The surface covered by this antibody Fv had three parts: a short helical stretch, an exposed strand, and an acidic loop just beyond it. They belonged to a DUF2249 domain-containing protein from Actinomycetes. All the structures and binding effects we will follow were predicted by computation, and none was measured in an experiment.

The target was: MKSQLPLNETPTQPHAGACGCHSQQAELPTLDARAIVPRLRHAAILGALESLTPGEAMGLIAPHNPVPLLQQIGDKYGDGVEVSYLSEDPWTLKFTRV

The starting antibody was: VH: QVQLQESGPGLVKPSETLSLTCTVSGFTVSDDAWHWVRQAPGKGLEWLGVILPSGETKYNTPFTSRLTISVDTSKNQFSLKLSSVTAADTAVYYCARQKGLSLDHWGQGTLVTVSS VL: EIVLTQSPDFQSVTPKEKVTITCRASQSVYYVLHWYQQKPDQSPKLLIKHAKTLESGIPSRFSGSGSGTDFTLTINSLEAEDAATYYCQQTYDKIKTFGQGTKLEIK

Predicted structure:
């Protein structure tokens, strides 16, 4: 199982819990798209998603609300990938293979 | 069985704080984004704000100084506090869950009247 | 703030007719525009998400179209139970907004 990506390692994992609760959290392997040149982002993110097996999840930090990417993920995986927003400053999403 | 249920006082005096709680069943409150939306009698829907799984909050511009949204994970609840209320804050208040980009589950709503 | 303007504000319609409601955004929201139905004394109910995608359990007579700034909700053969107020909502921006609503009544 891949827990970290070779292009960039984020020193801090996104929290899965609410603010002020300091809830228990599993490490969420997270791709920081802000460190990837725009023309490579699509392939890198979709490649990372493809590496997940059902039940696994990954995080994504994006410079903008990644609406075009979300449409592509929906077109490719349908209900096979669930999407949730963890924060908006910065834009941080969680993708779960189901 | 998913269910969202608003609760709190139905009557609040002007200048006081309106306080509501949304009790969530069927979801874990720390996993999703949670919204408050209100509707004055005979009027449209007004988005108040959201709390995200990170704990980050976003509030609609008119409410930034008066609104606090918070989560209590031990009770699986999230809450709204709106300070310094006036008659203009009389409304039905709804809690809602965000799935992806849309609000897919809503509470039944609770009427709060601001009156002397 | 992204302003959503619905048209019409009110429409009285005959059963079996086709009904079209529009929502215009003050700036592009891509496809991140949703439609909700609110029947009298009830909570809003999600009908259409992402401009065009029908929510599970919603009848196929409802459809959505558009992207960017111009969006349409269509009811292809109105039924009596469709008497309600309809709202569009954008959630593209950090500040979410609703349209002012469109009330449909049955003649």
């Amino acid at each position: 199982m891949k827990s970290q990506l070779p292009l960039n390692e984020t020193p801090t994992q996104p929290h899965a819990g609410a603010c002020g609760c300091h809830s228990q959290q599993a490490e969420l392997p997270t791709l920081d798209a802000r460190a990837i040149v725009p023309r490579l982002r699509h392939a890198a993110i979709l490649g990372a998603l493809e590496s997940l097996t059902p039940g696994e999840a990954m995080g994504l930090i994006a410079p903008h609300n990644p609406v075009p990417l979300l449409q592509q993920i929906g077109d490719k995986y349908g209900d096979g990938v669930e999407v949730s927003y963890l924060s908006e400053d910065p834009w941080t999403l969680k993708f779960t293979r189901v | 069985q998913v269910q969202l249920q608003e609760s709190g006082p139905g009557l609040v005096k002007p200048s006081e704080t309106l306080s509501l709680t949304c009790t969530v069943s069927g979801f874990t409150v720390s996993d999703d984004a949670w919204h408050w939306v209100r509707q004055a009698p005979g009027k449209g829907l007004e988005w108040l704000g959201v709390i995200l799984p990170s704990g980050e909050t976003k509030y609609n511009t008119p409410f930034t100084s008066r609104l606090t949204i918070s989560v209590d994970t031990s009770k699986n609840q999230f809450s709204l506090k709106l300070s310094s209320v006036t008659a203009a804050d009389t409304a039905v208040y709804y809690c809602a869950r965000q799935k992806g980009l849309s609000l897919d589950h809503w509470g039944q709503g609770t009427l709060v009247t601001v009156s002397s | 703030e992204i302003v959503l303007t619905q048209s019409p504000d009110f429409q009285s319609v005959t059963p079996k007719e086709k009904v079209t409601i529009t929502c215009r955004a003050s700036q592009s929201v891509y496809y991140v525009l949703h439609w909700y139905q609110q029947k009298p004394d009830q909570s809003p109910k999600l009908l259409i998400k992402h401009a065009k995608t029908l929510e599970s359990g919603i009848p196929s007579r409802f459809s959505g179209s558009g992207s960017g700034t111009d969006f349409t909700l269509t009811i292809n053969s109105l039924e009596a139970e469709d008497a309600a107020t309809y709202y569009c909502q954008q959630t593209y921006d950090k500040i979410k907004t609703f349209g002012q609503g469109t009330k449909l009544e049955i003649k």

HC and LC mark the antibody's heavy and light chains, each numbered sequentially and not by an antibody scheme. At the outset, LC Y30, Y31, V32 and Y92 gathered around target V67 in the helix. The second HC loop lay along target L86 to D89, and HC L101 rested on target Y85. HC K58, LC K94 and LC K96 faced the target's acidic pair, E88 and D89. Each step modified the best design so far, which I will call the template.

## Step 1: HC E56Q, LC V29I

HC E56Q and LC V29I together increased predicted affinity, and both entered the template. The glutamate had hydrogen-bonded to the backbone of target E88 and D89, but held its negative charge close to D89. Glutamine kept those bonds without the charge and also touched target S87. LC position 29 made no lasting contact either way, so relief of repulsion was the likelier explanation, although it was not tested alone.

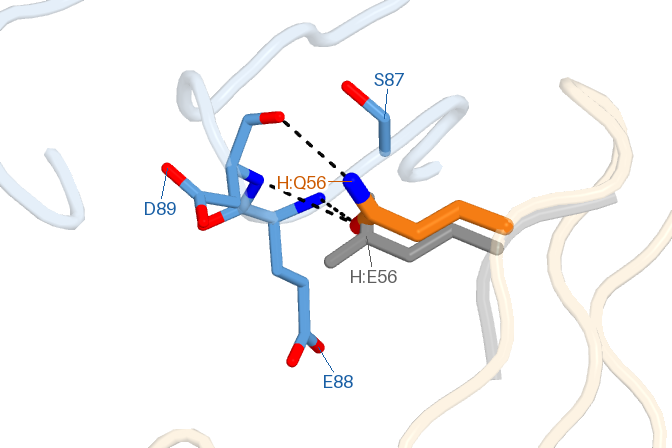
HC E56Q beside target S87, E88 and D89, with the old side chain in gray, the new in orange and target residues in blue. These views use one predicted model apiece and draw its polar contacts as dashes; the discussion ignores those that don't recur across predictions.

## Step 2: HC S54A, L101F

The pairing of HC S54A with HC L101F was expected to hurt, and the template stood. Alanine preserved the backbone-to-backbone hydrogen bond with target L86 but lost the serine hydroxyl's bond. Phenylalanine reached target L70 as well as Y85, while HC L52 slipped off Y85. Either the missing bond or crowding near that tyrosine could have been responsible.

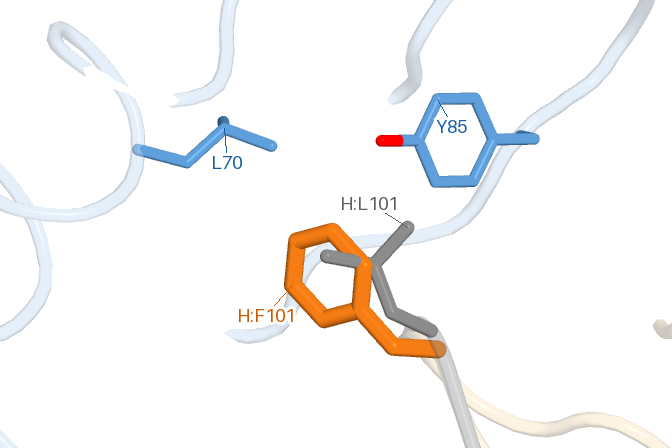
HC L101F with target L70 and Y85.

## Step 3: HC K58Y, G100I

With HC K58Y and G100I, predicted affinity fell sharply, so neither was kept. In the template, both original residues only grazed the target. Tyrosine now lay against target E88 and bonded to the backbone of D89, and isoleucine met target V83. These added contacts did not explain the fall, though removing a positive charge near the acidic loop may have mattered.

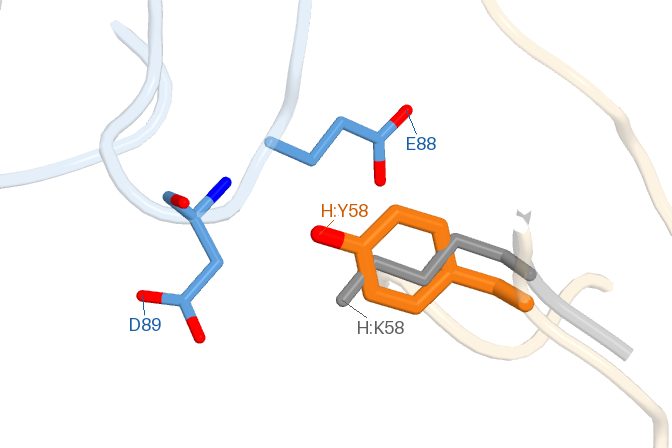
HC K58Y next to target E88 and D89.

## Step 4: HC L101V, LC K94I, LC K96N

The variant carrying HC L101V, LC K94I and LC K96N was far inferior by the score and was dropped. It could not be placed reliably on the target, so we know only the old contacts. LC K96 had formed a salt bridge with target E88, LC K94 had bonded to that residue's backbone and leaned on target W91, and HC L101 had touched target Y85. Losing two lysines opposite an acidic loop was a plausible cause, but the shorter valine could have contributed.

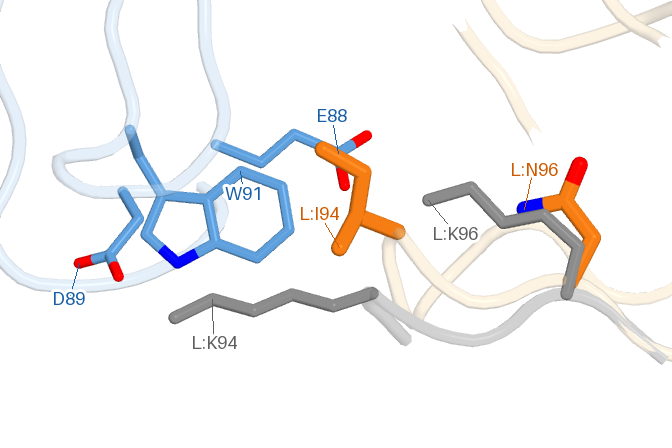
LC K94I and K96N, overlaid on the template's pose, with target E88, D89 and W91.

## Step 5: HC Q56K, G100F

HC Q56K with HC G100F was expected to hurt badly and was set aside. Lysine retained the hydrogen bond to the target's D89 backbone but gave up glutamine's other contacts. Phenylalanine covered target L70, V83 and Y85, a reasonable hydrophobic match, while LC Y31 lost its bond to the backbone of target Q71. The losses may have outweighed the new packing.

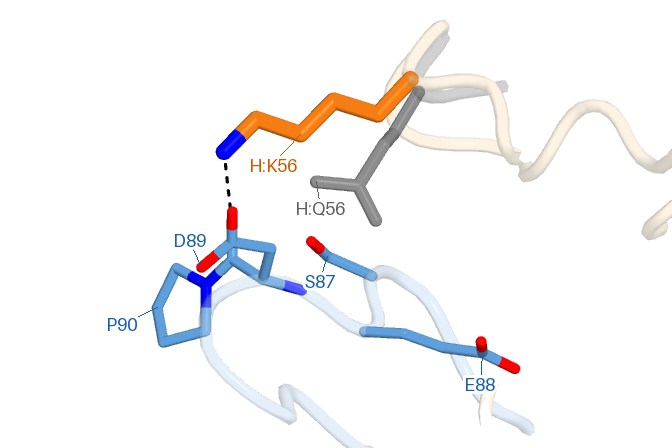
HC Q56K near target S87, E88, D89 and P90.

## Step 6: HC P53M, Q56R

Next came HC P53M and Q56R, and predicted affinity decreased steeply, leaving the template unchanged. Proline had sat against target L86, and glutamine had bonded to the acidic loop's backbone. No trustworthy arrangement emerged for their replacements. Perhaps the antibody loop lost its shape, or perhaps a long cationic side chain fitted poorly at HC 56 despite the nearby acids.

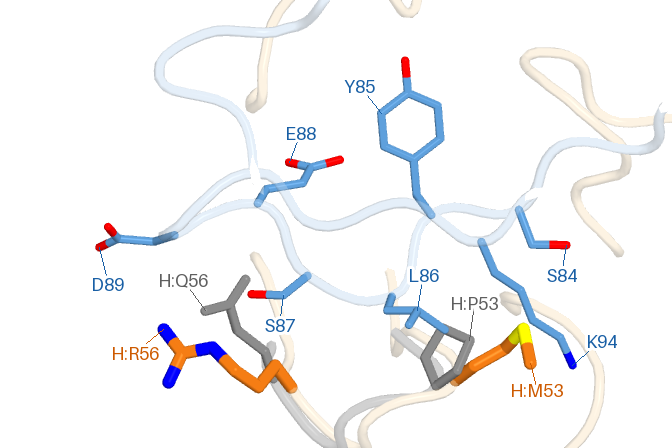
HC Q56R and P53M with the target's S84 through D89.

## Step 7: HC S54L, K58N

HC S54L plus HC K58N was superior by the score and became the template. Leucine gave up the hydroxyl bond but kept the backbone pairing with target L86, and it laid its side chain over L86 and S87. Asparagine hydrogen-bonded to target E88, which lysine had only brushed. Nearby, HC L52 gained contact with target L86, while HC Q56 lost its bond to D89. Fuller coverage of the strand, the new polar bond, or both could account for the gain.

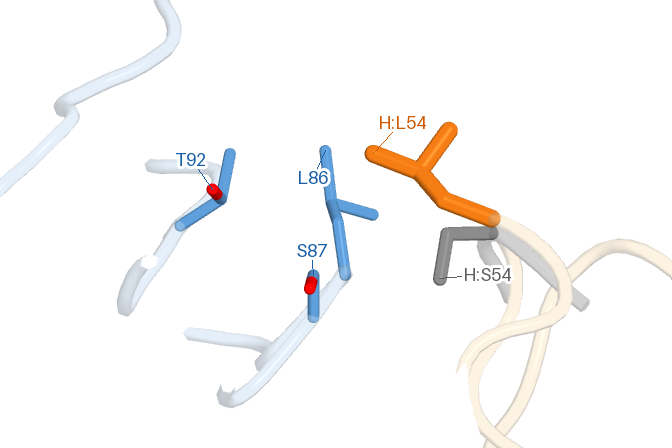
HC S54L with target L86, S87 and T92.

## Step 8: HC P53A, HC L54I, LC D93P

Combining HC P53A, HC L54I and LC D93P lowered predicted affinity, and none was retained. The contacts offered little explanation: alanine still touched target L86, isoleucine reproduced leucine's interactions, and LC 93 stayed at the fringe of target W91. Removing one proline and adding another may have altered the loops' preferred shapes.

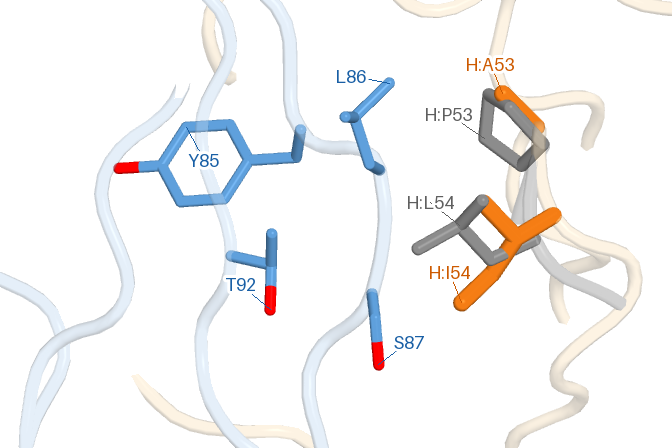
HC L54I and P53A alongside target Y85, L86, S87 and T92.

## Step 9: HC A33P, Q56Y, G100Y

Together, HC A33P, Q56Y and G100Y were expected to help, and all three were carried forward. Where glycine had scarcely reached the target, HC Y100 spread across L70, V83 and Y85, spanning helix and strand. HC Y56 traded glutamine's acidic-loop contacts for packing against target S87. HC P33 just brushed target Y85, and HC L54 extended to target T92.

Covering the hydrophobic patch was an attractive explanation. Yet phenylalanine had covered the same residues in step 5, in a far inferior variant, so the accompanying changes or tyrosine's hydroxyl presumably mattered too.

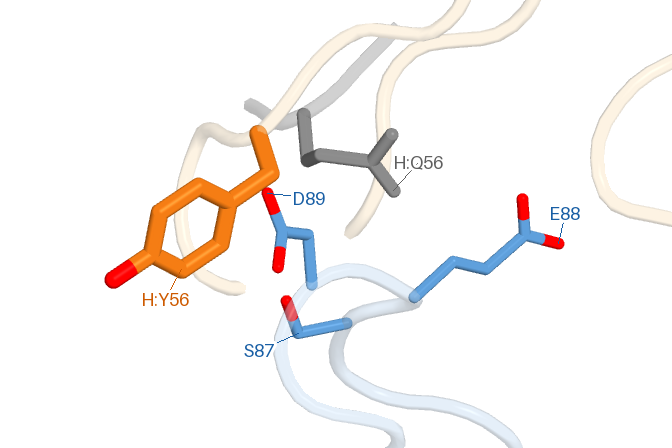
HC Q56Y beside target S87, E88 and D89.

## Step 10: HC L54S, Y56Q

HC L54S and Y56Q restored two earlier residues and left predicted affinity about level, so the template stayed. Serine exchanged leucine's packing for an extra bond to the backbone of target L86. Glutamine bonded to target S87 and the backbone of E88 and D89. Polar bonds apparently could stand in for packing here, which also suggested that HC Y56 had not been essential to the previous gain.

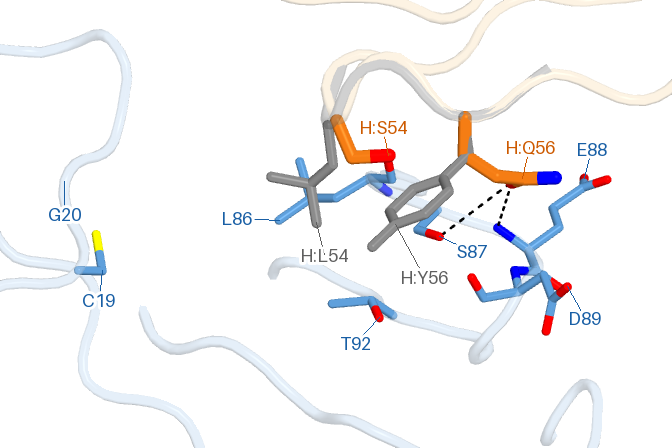
HC L54S and Y56Q with target residues including L86 through D89 and T92.

## Step 11: HC L52F, K99S

The design with HC L52F and K99S was comparable by the score and was not adopted. Phenylalanine spanned target Y85 through E88 just as leucine had, suggesting room for either large hydrophobic side chain. At HC 99, neither lysine nor serine engaged the target consistently.

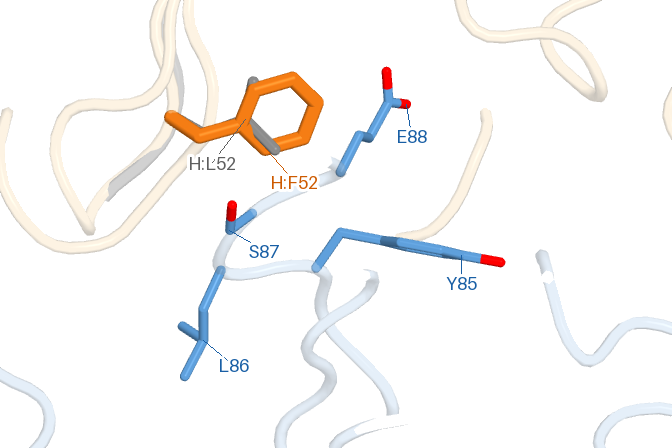
HC L52F with target Y85, L86, S87 and E88.

## Step 12: HC D31G, Y56N, N58S

HC D31G, Y56N and N58S were jointly expected neither to help nor to hurt, and the template remained. HC N56 bonded to target S87 and the E88 backbone. HC S58 also bonded to E88, which the template's asparagine no longer held steadily. HC 31 had no stable contact before or after, and HC L54 lost touch with target T92. Once again, extra hydrogen bonds here brought no net gain, possibly because they merely replaced bonds to water.

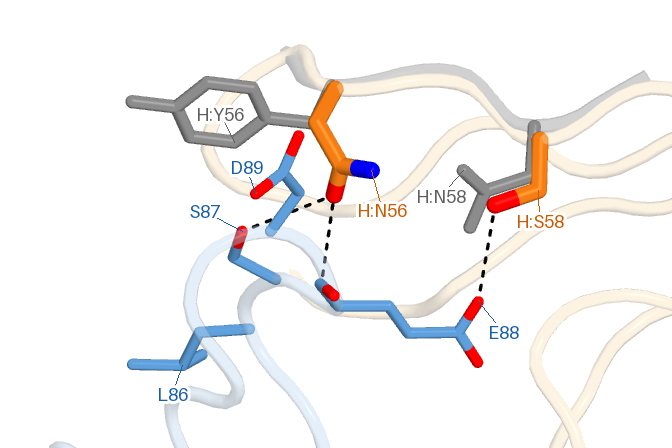
HC Y56N and N58S near target L86, S87, E88 and D89.

## Step 13: HC Q98V, HC L101F, LC K96D

After HC Q98V, HC L101F and LC K96D, predicted affinity decreased greatly, and the variant was discarded. Aspartate abolished the salt bridge to target E88, and HC L52 lost that residue too. Phenylalanine again touched target L70 and Y85, but HC Y100 came away from Y85, and valine lacked glutamine's faint contact there. The charge reversal was a natural suspect, although both variants with HC F101 had also separated a neighbor from target Y85.

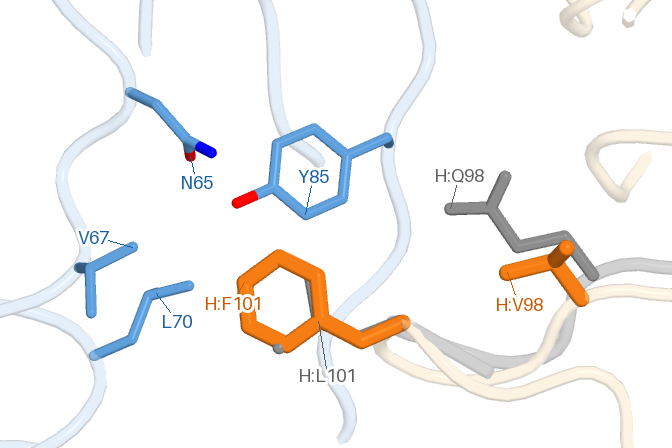
HC L101F and Q98V with target N65, V67, L70 and Y85.

## Step 14: HC L52N, LC T91D

HC L52N with LC T91D was far inferior by the score and went no further. Asparagine reached only target L86 and S87, giving up leucine's contacts with Y85 and E88, and HC Y100 lost target V83 and Y85. LC 91 merely skimmed target N65 in both forms. A polar residue at HC 52 may have loosened the hydrophobic cluster, though the added negative charge could also have been costly.

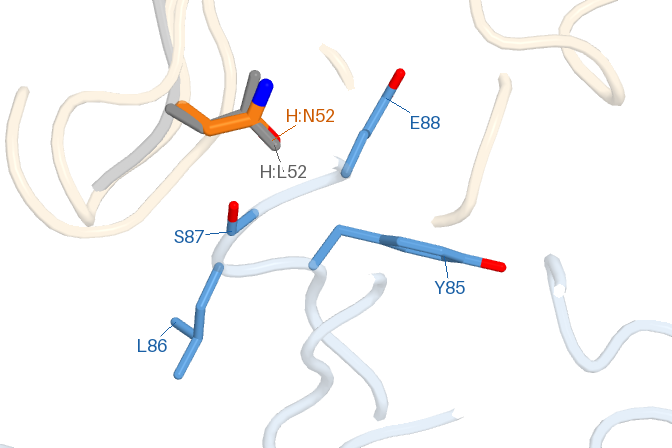
HC L52N beside target Y85, L86, S87 and E88.

## Step 15: HC L54G, LC K94E

HC L54G and LC K94E were expected to hurt severely, and the template held. Glycine made no steady contact, losing even the backbone pairing with target L86. Glutamate still touched target W91 but no longer held E88, as one might expect between like charges. HC P53 also left target L86, and HC Y100 left target L70 and Y85. A more flexible loop, charge repulsion, or both may have shifted the interface.

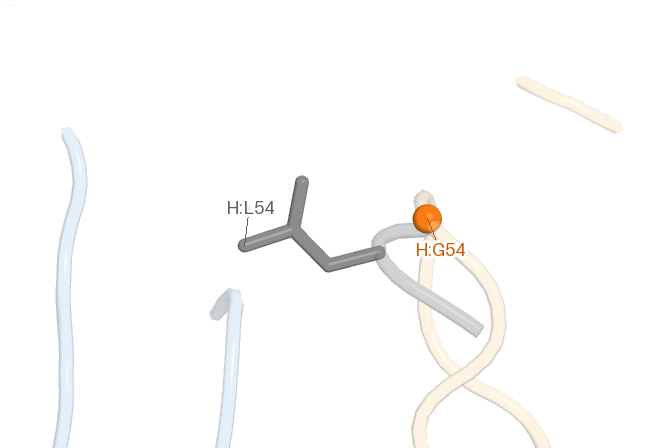
HC L54G, with the template overlaid on the new pose and no target residue near enough to draw.

## The design and its lessons

The best design overall came from step 9. It was far superior to the start by the score, and its interface was modelled with confidence. It carried HC A33P, S54L, E56Y, K58N and G100Y, together with LC V29I.

Its sequence was: VH: QVQLQESGPGLVKPSETLSLTCTVSGFTVSDDPWHWVRQAPGKGLEWLGVILPLGYTNYNTPFTSRLTISVDTSKNQFSLKLSSVTAADTAVYYCARQKYLSLDHWGQGTLVTVSS VL: EIVLTQSPDFQSVTPKEKVTITCRASQSIYYVLHWYQQKPDQSPKLLIKHAKTLESGIPSRFSGSGSGTDFTLTINSLEAEDAATYYCQQTYDKIKTFGQGTKLEIK

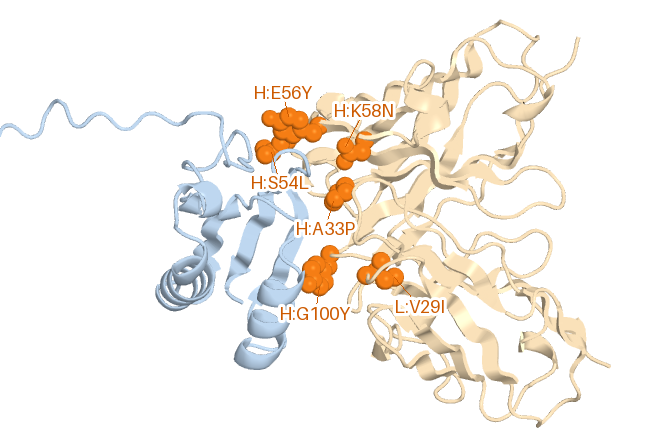
The whole final complex, with the target in pale blue, the antibody in pale orange and side chains that differ from the start as orange spheres.

So what did this target want? Because the changes came in groups, the preferences at single positions remained inferences. Along the strand, the predictions favored a large hydrophobic residue at HC 52, proline at HC 53, and leucine or serine at HC 54, with its backbone paired to target L86. Around target L70, V83 and Y85, they favored HC Y100 beside HC L101. At the acidic loop, they favored lysines at LC 94 and 96 facing target E88, while HC 56 accepted neutral glutamine, asparagine or tyrosine, and HC 58 a small polar residue. LC Y30, Y31, V32 and Y92 enclosed target V67 but were never varied.

The predictions argued against removing or reversing those LC charges, and against a charge of either sign at HC 56, asparagine at HC 52, glycine at HC 54, or phenylalanine or valine at HC 101. Above all, they favored designs that held the strand, the hydrophobic patch and target E88 at the same time.